Shaping a nanobody against a Saprospiraceae sugar transporter

Our target is a protein annotated as a sugar transporter, from a Saprospiraceae bacterium, and the sequence may cover just one domain of it.

Here is the target: MSKILIFCFASVLSFFSNAQNNAPLDPVKWFYVAQKTADGEYNLLITANIEKKWNIYSQYLPSNDGPVATTFSFEKDNIAELVGKTTEDGHKKEGFDEMFGMNVVKFTDKVVFTQKVKVKKGTKSIKGVVNYMCCDSEMCLPPKDVSFEILL

And here is our starting nanobody: QVQLVESGGGLVQAGGSLRLSCAASGRTGSNFAMGWFRQAPGKEREFVAAIKWRSGDTYYADSVKGRFTISRDNAKNTVYLQMNSLKPEDTAVYYCAARDFTAPLERPGLYQYWGQGTQVTVSS

This is the structural model for those sequences.
């Protein structure tokens, strides 16, 4: 009868290197939830959880000359209206930043971005992208896009 | 996103010259700067030169002043490093780097975009 597959050996070689110490830096994790506020109306809550020593930047910086501000792009197909500005609630630090040599507004630990929306009838989700930059005291990572889909 | 592609490295005798090029693609903002860093084996990456894109202002490490010249060609989105009077101590991998915000120019951690590097070898 047929022999044992050598493929088990190849599987072992390929794949259980747990070099967690060598993982790419990814210090910000994003989470999403919608809260219904009225018929066809929602608050979209977009949360950044930020690793110790890292920060991201407010959408509303005093200058365009410094770090990259957080921005949101929502796909409009299912949105009747974006109501007001995206608000920010989190562990905020404001003031002069020696790394950039200017005043900045940044968040550590956790920040919740909230956007009120009115949606078109029958809408089941809202898609979008967040663009952000994170830095620690030594370096900044390149700006990153994170696509999201928020279930209503 | 900015992508950087270096060229122009090679082997040259001491006292010779090389010209490095770095082509940038992608969008840049009003605070864009490009620079060159180098790394010899077993050493930390060190600042060589930088140019602010809008003003054309240039900055040099003390070790290369008078020998190296950074310049730009806006039409080609390219920065150049003219390296004259090369010494064996200039042997390194040379990296092009870029960023789009205001910060001290000599800190490699503040550069967001990096090329893959080009080898420069100066023989005695």
């Amino acid at each position: 009868m047929s022999k044992i597959l050598i493929f088990c050996f190849a599987s072992v070689l390929s794949f259980f290197s747990n070099a967690q110490n060598n993982a790419p830096l990814d210090p910000v994790k994003w989470f999403y939830v919608a809260q219904k506020t009225a018929d066809g109306e929602y608050n979209l809550l977009i949360t950044a959880n930020i690793e110790k020593k890292w920060n991201i930047y407010s959408q509303y910086l005093p200058s365009n000359d410094g770090p990259v501000a957080t921005t949101f792009s929502f796909e409009k197909d299912n949105i009747a209206e974006l109501v007001g500005k995206t608000t920010e609630d989190g562990h905020k630090k404001e003031g002069f930043d020696e790394m950039f040599g200017m005043n900045v507004v940044k968040f550590t630990d956790k920040v919740v971005f909230t956007q009120k929306v009115k949606v078109k009838k029958g809408t089941k989700s809202i898609k979008g992208v967040v663009n952000y930059m994170c830095c620690d005291s030594e370096m900044c990572l390149p700006p990153k896009d994170v696509s999201f889909e928020i279930l209503l | 996103q900015v992508q950087l592609v270096e060229s122009g490295g090679g082997l040259v005798q001491a006292g010779g010259s090389l010209r490095l090029s770095c082509a940038a693609s992608g969008r840049t903002g009003s605070n864009f700067a490009m620079g060159w860093f180098r790394q010899a084996p077993g050493k930390e990456r060190e600042f060589v030169a930088a140019i602010k894109w809008r003003s054309g202002d240039t900055y040099y490490a003390d070790s290369v002043k008078g020998r190296f010249t950074i310049s730009r060609d806006n039409a080609k989105n390219t920065v150049y490093l003219q390296m004259n009077s090369l010494k064996p101590e200039d042997t390194a991998v040379y990296y092009c780097a870029a960023r789009d915000f205001t910060a001290p120019l000599e800190r490699p951690g503040l550069y967001q975009y990096w090329g893959q590097g080009t080898q420069v070898t100066v023989s005695s």

The site is mostly loops. On the target, it takes in N64 through V68, a greasy patch of M99, F100 and the strand residues M102 and M133, and the stretch from E138 to P143. Numbering runs sequentially along each chain, without an antibody scheme.

Every structure and binding outcome you will meet is a computed estimate, and none has been measured. Each mutant is built on the best design so far, which we call the template, and compared with it.

We begin with N31D, F101Y and G109H. The nanobody's N31, in CDR1, rests against target D65. In CDR3, its F101 lies on target G66, F100 and M133, and its G109 makes a backbone hydrogen bond with target C140. Following these mutations, the target is predicted to be bound worse than by the template. No reliable pose emerges, so we cannot read new contacts. Placing an aspartate beside target D65 may cause repulsion, but any of the three could be responsible.

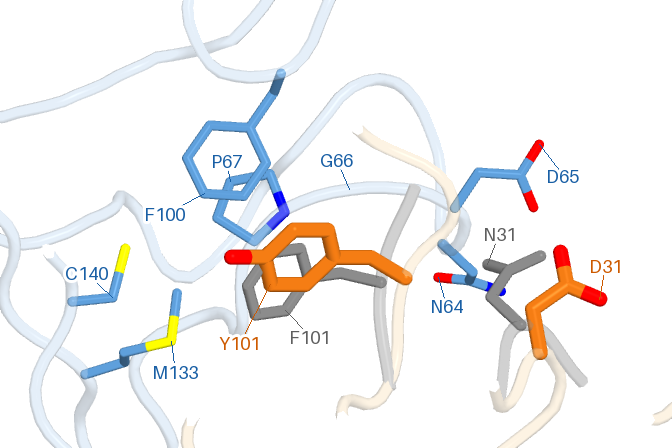
F101Y and N31D are overlaid on the template's pose near target D65, G66, F100 and M133, with old side chains gray, new ones orange and target residues blue. The close-ups each come from a single predicted structure, whose polar contacts are dashed; the discussion ignores those that don't recur across predictions.

Next come F101L, at the ring lying on target F100 and M133, and L110Y, at a leucine touching target M99. The computed outcome is a destabilized complex, with no clear placement of the nanobody. Leucine may cover the greasy patch less well than a flat ring, or tyrosine may be too large beside the methionine.

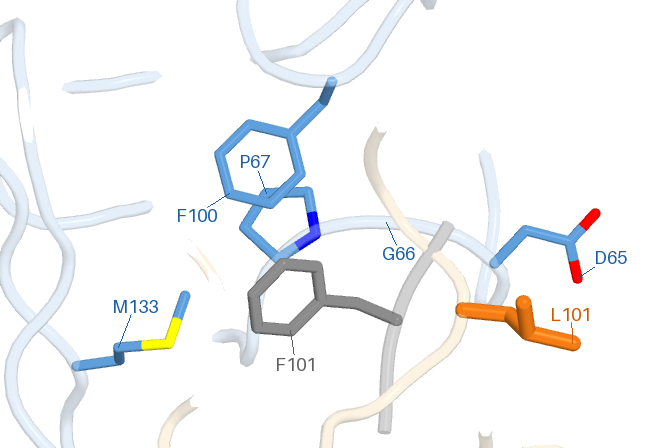
F101L is overlaid on the template's pose, with target G66, F100 and M133.

Now take G109M, L110Y and Y113M. The nanobody's G109 and L110 meet target C140 and M99, while its Y113 just grazes target P143. These substitutions reduce predicted affinity, and the pose is uncertain. Two neighboring residues grow at once, so crowding is a plausible cause.

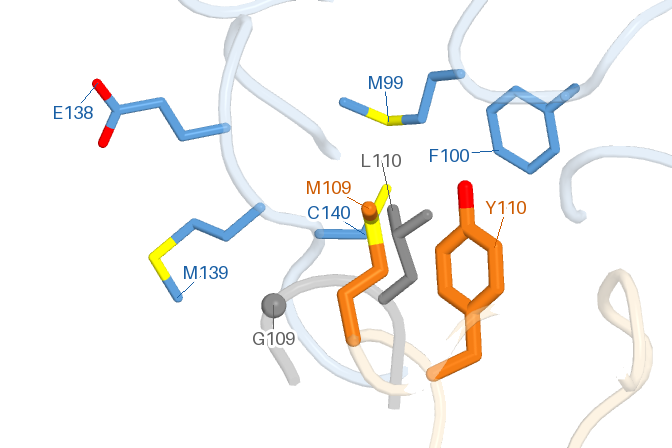
L110Y and G109M are shown with target M99, M139 and C140.

The next mutant combines L110F, Q112L and Y113S. Besides the light contacts just described at 110 and 113, this alters the nanobody's Q112, which leans on target P142 and P143. We expect the target to be bound worse than by the template, and no dependable pose appears. Leucine might seem a natural partner for prolines, but its effect is mixed with a larger ring at 110 and a lost ring at 113.

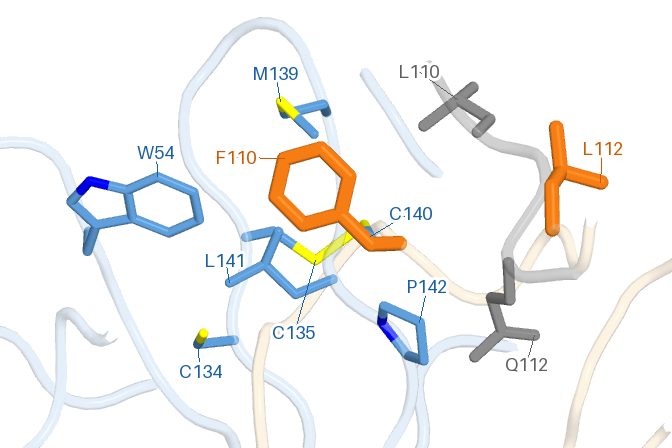
Q112L and L110F are overlaid on the template's pose, with target M139, C140, L141 and P142.

Consider L110K alone, replacing the leucine against target M99. The prediction is a less stable complex, without a trustworthy pose. A long, charged side chain probably suits this nonpolar contact poorly. We are still on the starting design.

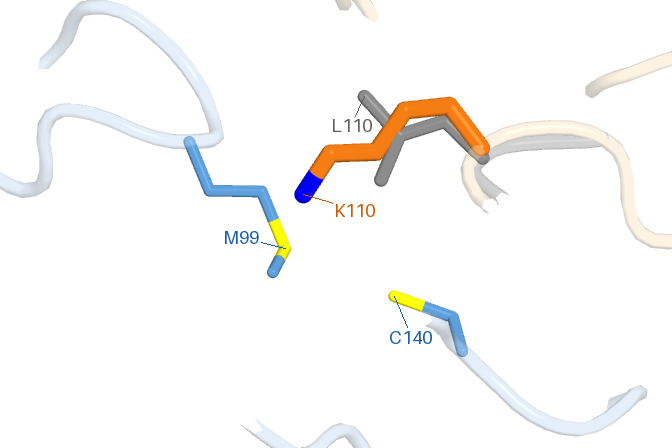
L110K is overlaid on the template's pose beside target M99 and C140.

Now we try P104G, L110A and Q112Y. The nanobody's P104 brushes target M99, its L110 rests on that same methionine, and its Q112 meets target P142 and P143. Together the substitutions enhance predicted affinity, and this becomes the template.

Look at the new Y112, which spreads across target M133, C140, L141, P142 and P143. An aromatic face suits prolines and other nonpolar groups, so this is a likely contributor, though the mutant does not isolate it. The small A110 still reaches target M99, and G104 lightly touches target M99 and F100. Elsewhere, the nanobody's R107 gains a hydrogen bond to the backbone of target E98.

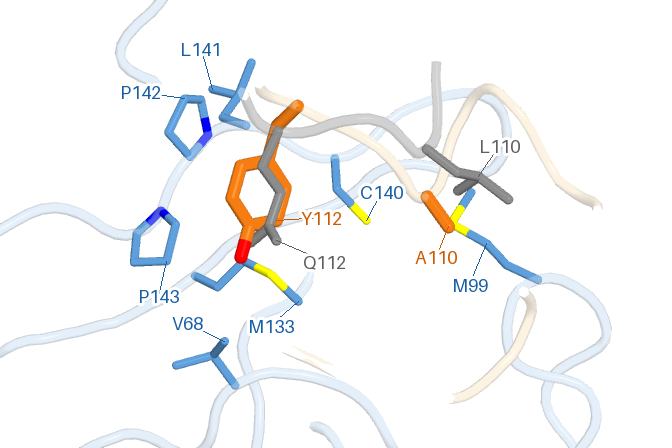
Q112Y and L110A are shown with target M99, M133, C140, L141, P142 and P143.

On this template we make N31Q, G109Q and Y113H. Here the nanobody's N31 hydrogen-bonds to the backbone of target N64, G109 pairs with target C140, and Y113 sits on target P142. After these mutations, the target is predicted to be bound far worse, with no settled pose. A side chain at 109 may obstruct the backbone pairing, though the longer amide at 31 and the more polar ring at 113 could also matter.

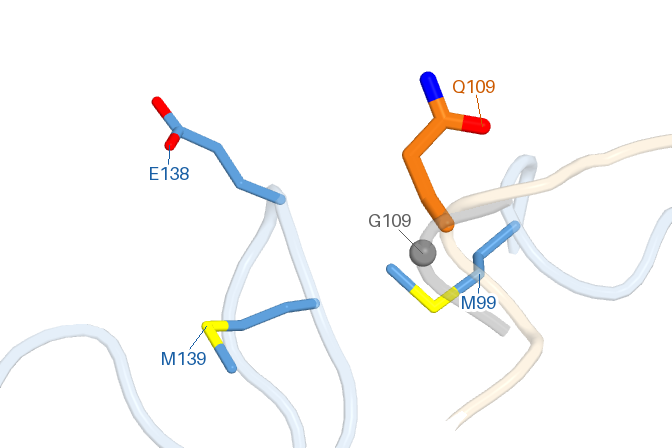
G109Q is shown with target M99, E138 and M139.

Then come two small additions, F101Y and G104A. One puts a hydroxyl on the ring against target G66, F100 and M133, and the other adds a methyl where glycine skims target M99 and F100. The modelled complex is destabilized, and its arrangement is unclear. The hydroxyl may lack a partner, or the loop may benefit from glycine's freedom.

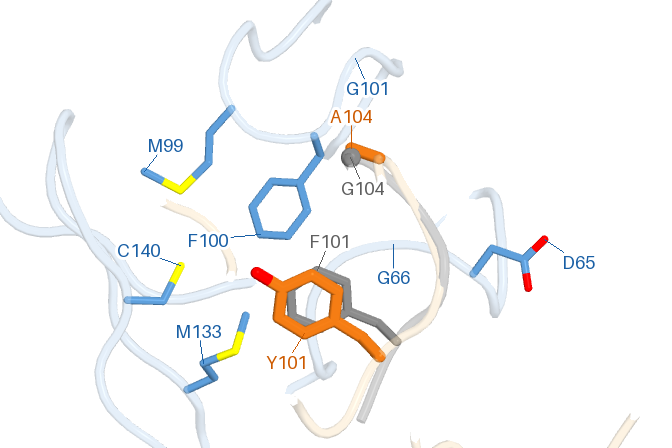
F101Y and G104A are shown with target G66, M99, F100 and M133.

What about A103F? This nanobody alanine makes a backbone hydrogen bond with target D65 and nestles against D65 and F100. The substitution sharply reduces predicted affinity and leaves no convincing pose. With the backbones this close, there is probably too little room for a ring.

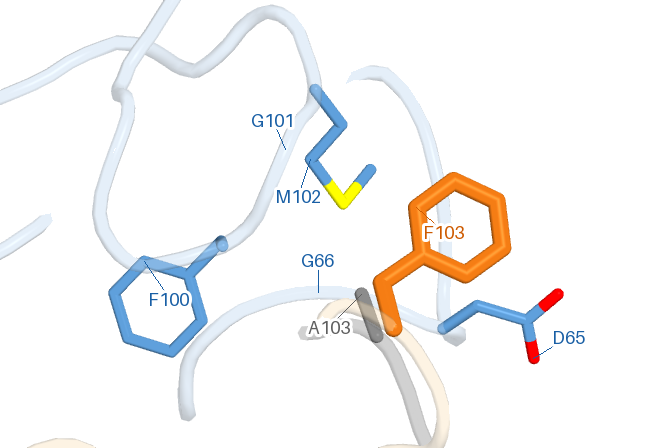
A103F is shown with target D65, G66, F100 and M102.

We turn to F101W with Y112G. The nanobody's F101 covers target G66, F100 and M133, and its Y112 covers target M133 and C140 through P143. The target is expected to be bound far worse than by the template, and no firm pose is found. Glycine removes the whole tyrosine surface, which could be enough, so we cannot judge the tryptophan separately.

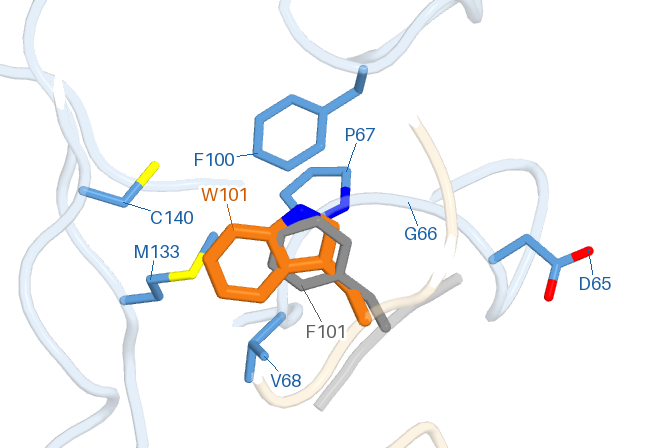
F101W is shown with target G66, P67, V68, F100 and M133.

Next are F101L, T102H and G104L. The nanobody's F101 and G104 both meet target F100, and between them its T102 hydrogen-bonds to the backbone and side chain of target D65. The computed outcome is a strongly destabilized complex with no reliable geometry. Histidine may be unable to reproduce threonine's short-range bonds, while the two leucines reshape the packing on either side.

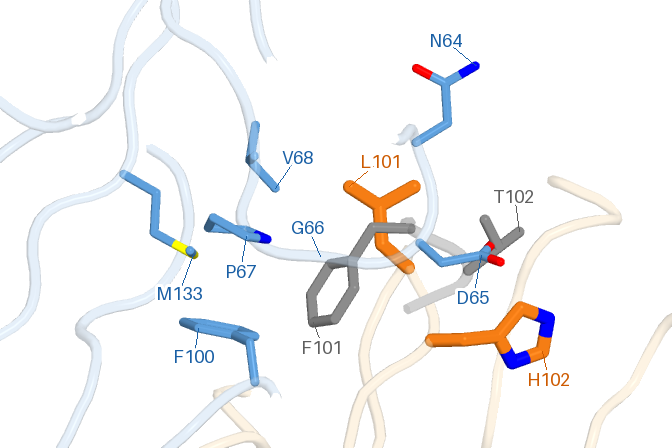
F101L and T102H are shown with target D65, G66, F100 and M133.

Now take W53L and R107T. The nanobody's W53, in CDR2, has no consistent contact with the target. Its R107 lies against target E98 and M99 and bonds to the E98 backbone. These substitutions enhance predicted affinity, so we carry both forward. L53 makes no lasting contact either, and T107 only grazes target M99. The hydrogen bond is gone, so the contacts do not explain the gain, and we cannot credit either mutation alone.

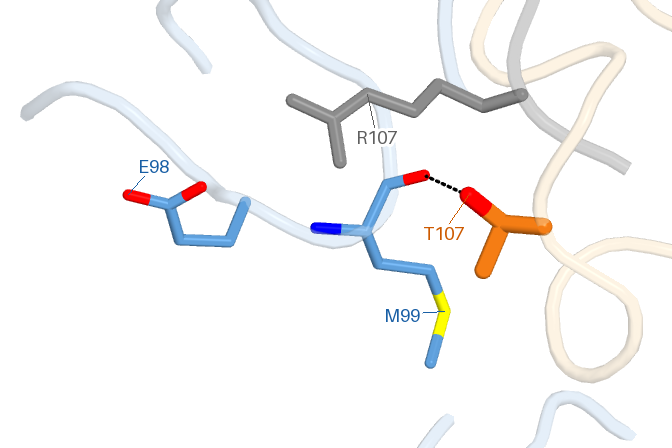
R107T is shown with target E98 and M99.

Our next mutant is G109W, at the glycine whose backbone pairs with target C140. Following this mutation, the target is predicted to be bound far worse, and the pose cannot be trusted. Here position 109 is isolated. Tryptophan probably blocks the close approach of the backbones, which would also fit the histidine, methionine and glutamine mutants.

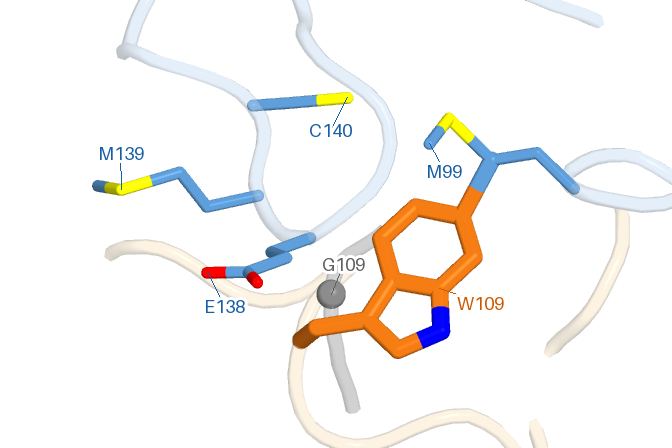
G109W is shown with target M99, E138, M139 and C140.

Then there is Y112I, replacing the ring spread over target M133 and C140 through P143. The predicted outcome is a much less stable complex, with no well-defined pose. Isoleucine is hydrophobic, but short and branched, so tyrosine's reach and flat shape seem to matter more than greasiness alone.

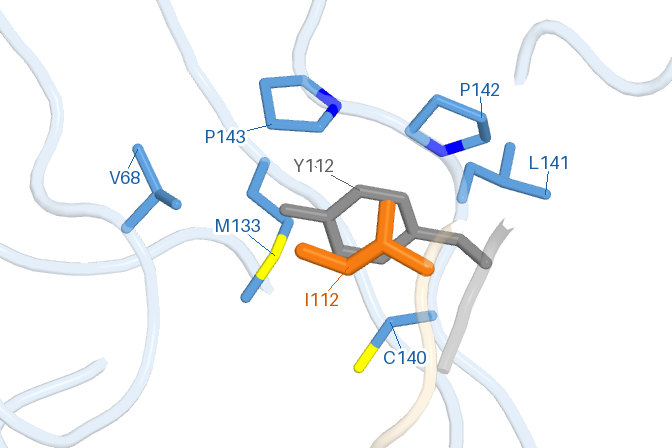
Y112I is shown with target M133, C140, L141, P142 and P143.

Now consider R99Q, at a nanobody CDR3 arginine that makes no sustained contact with the target. The substitution enhances predicted affinity, and we keep it. Q99 also stays out of contact, but its neighbors gain: the nanobody's D100 meets target P143, F101 reaches target V68, and A103 reaches target M102. Removing a long, charged side chain may let the loop settle more closely.

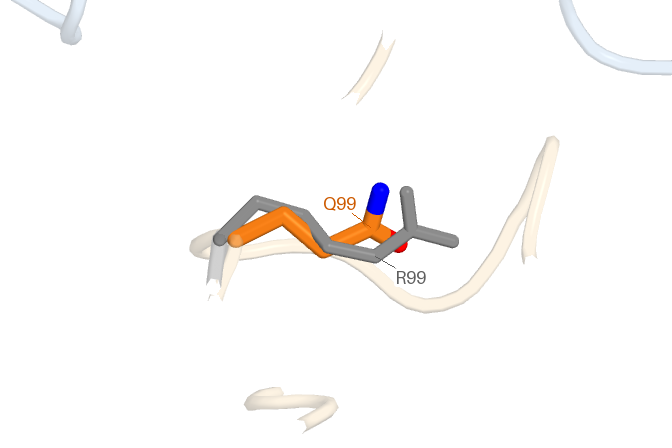
R99Q is shown, with no target residue near enough to be drawn.

That mutant is our overall best, carrying W53L, R99Q, P104G, R107T, L110A and Q112Y. It is predicted to bind far better than the start, although confidence in its modelled interface is only moderate.

Here is its sequence: QVQLVESGGGLVQAGGSLRLSCAASGRTGSNFAMGWFRQAPGKEREFVAAIKLRSGDTYYADSVKGRFTISRDNAKNTVYLQMNSLKPEDTAVYYCAAQDFTAGLETPGAYYYWGQGTQVTVSS

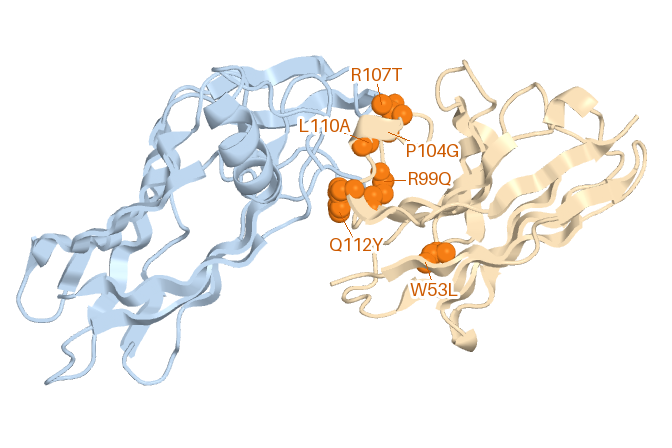
The whole final complex has the target in pale blue and the nanobody in pale orange, with side chains that differ from the start as orange spheres.

So what does this target want? The predictions favor a CDR3 that lays two aromatic rings on nonpolar surface: F101 on target G66 through V68, F100 and M133, and Y112 on target M133 and C140 through P143. The case for Y112 is direct, whereas F101 was only ever changed alongside other residues.

They also favor small residues where backbones meet. The nanobody's T102 bonds to target D65, G104 to target F100, and G109 to target C140, while A103 tucks against target F100 and M102. At the edges, the best design keeps N31 on the backbone of target N64, D100 on target P143 and Y113 on target P142. It prefers glutamine to arginine at nanobody position 99, apparently for indirect reasons.

The things to avoid on the nanobody, by these predictions, are bulk at 103 or 109, lysine and probably large rings at 110, where alanine suffices, and trading the tyrosine at 112 for a short aliphatic side chain.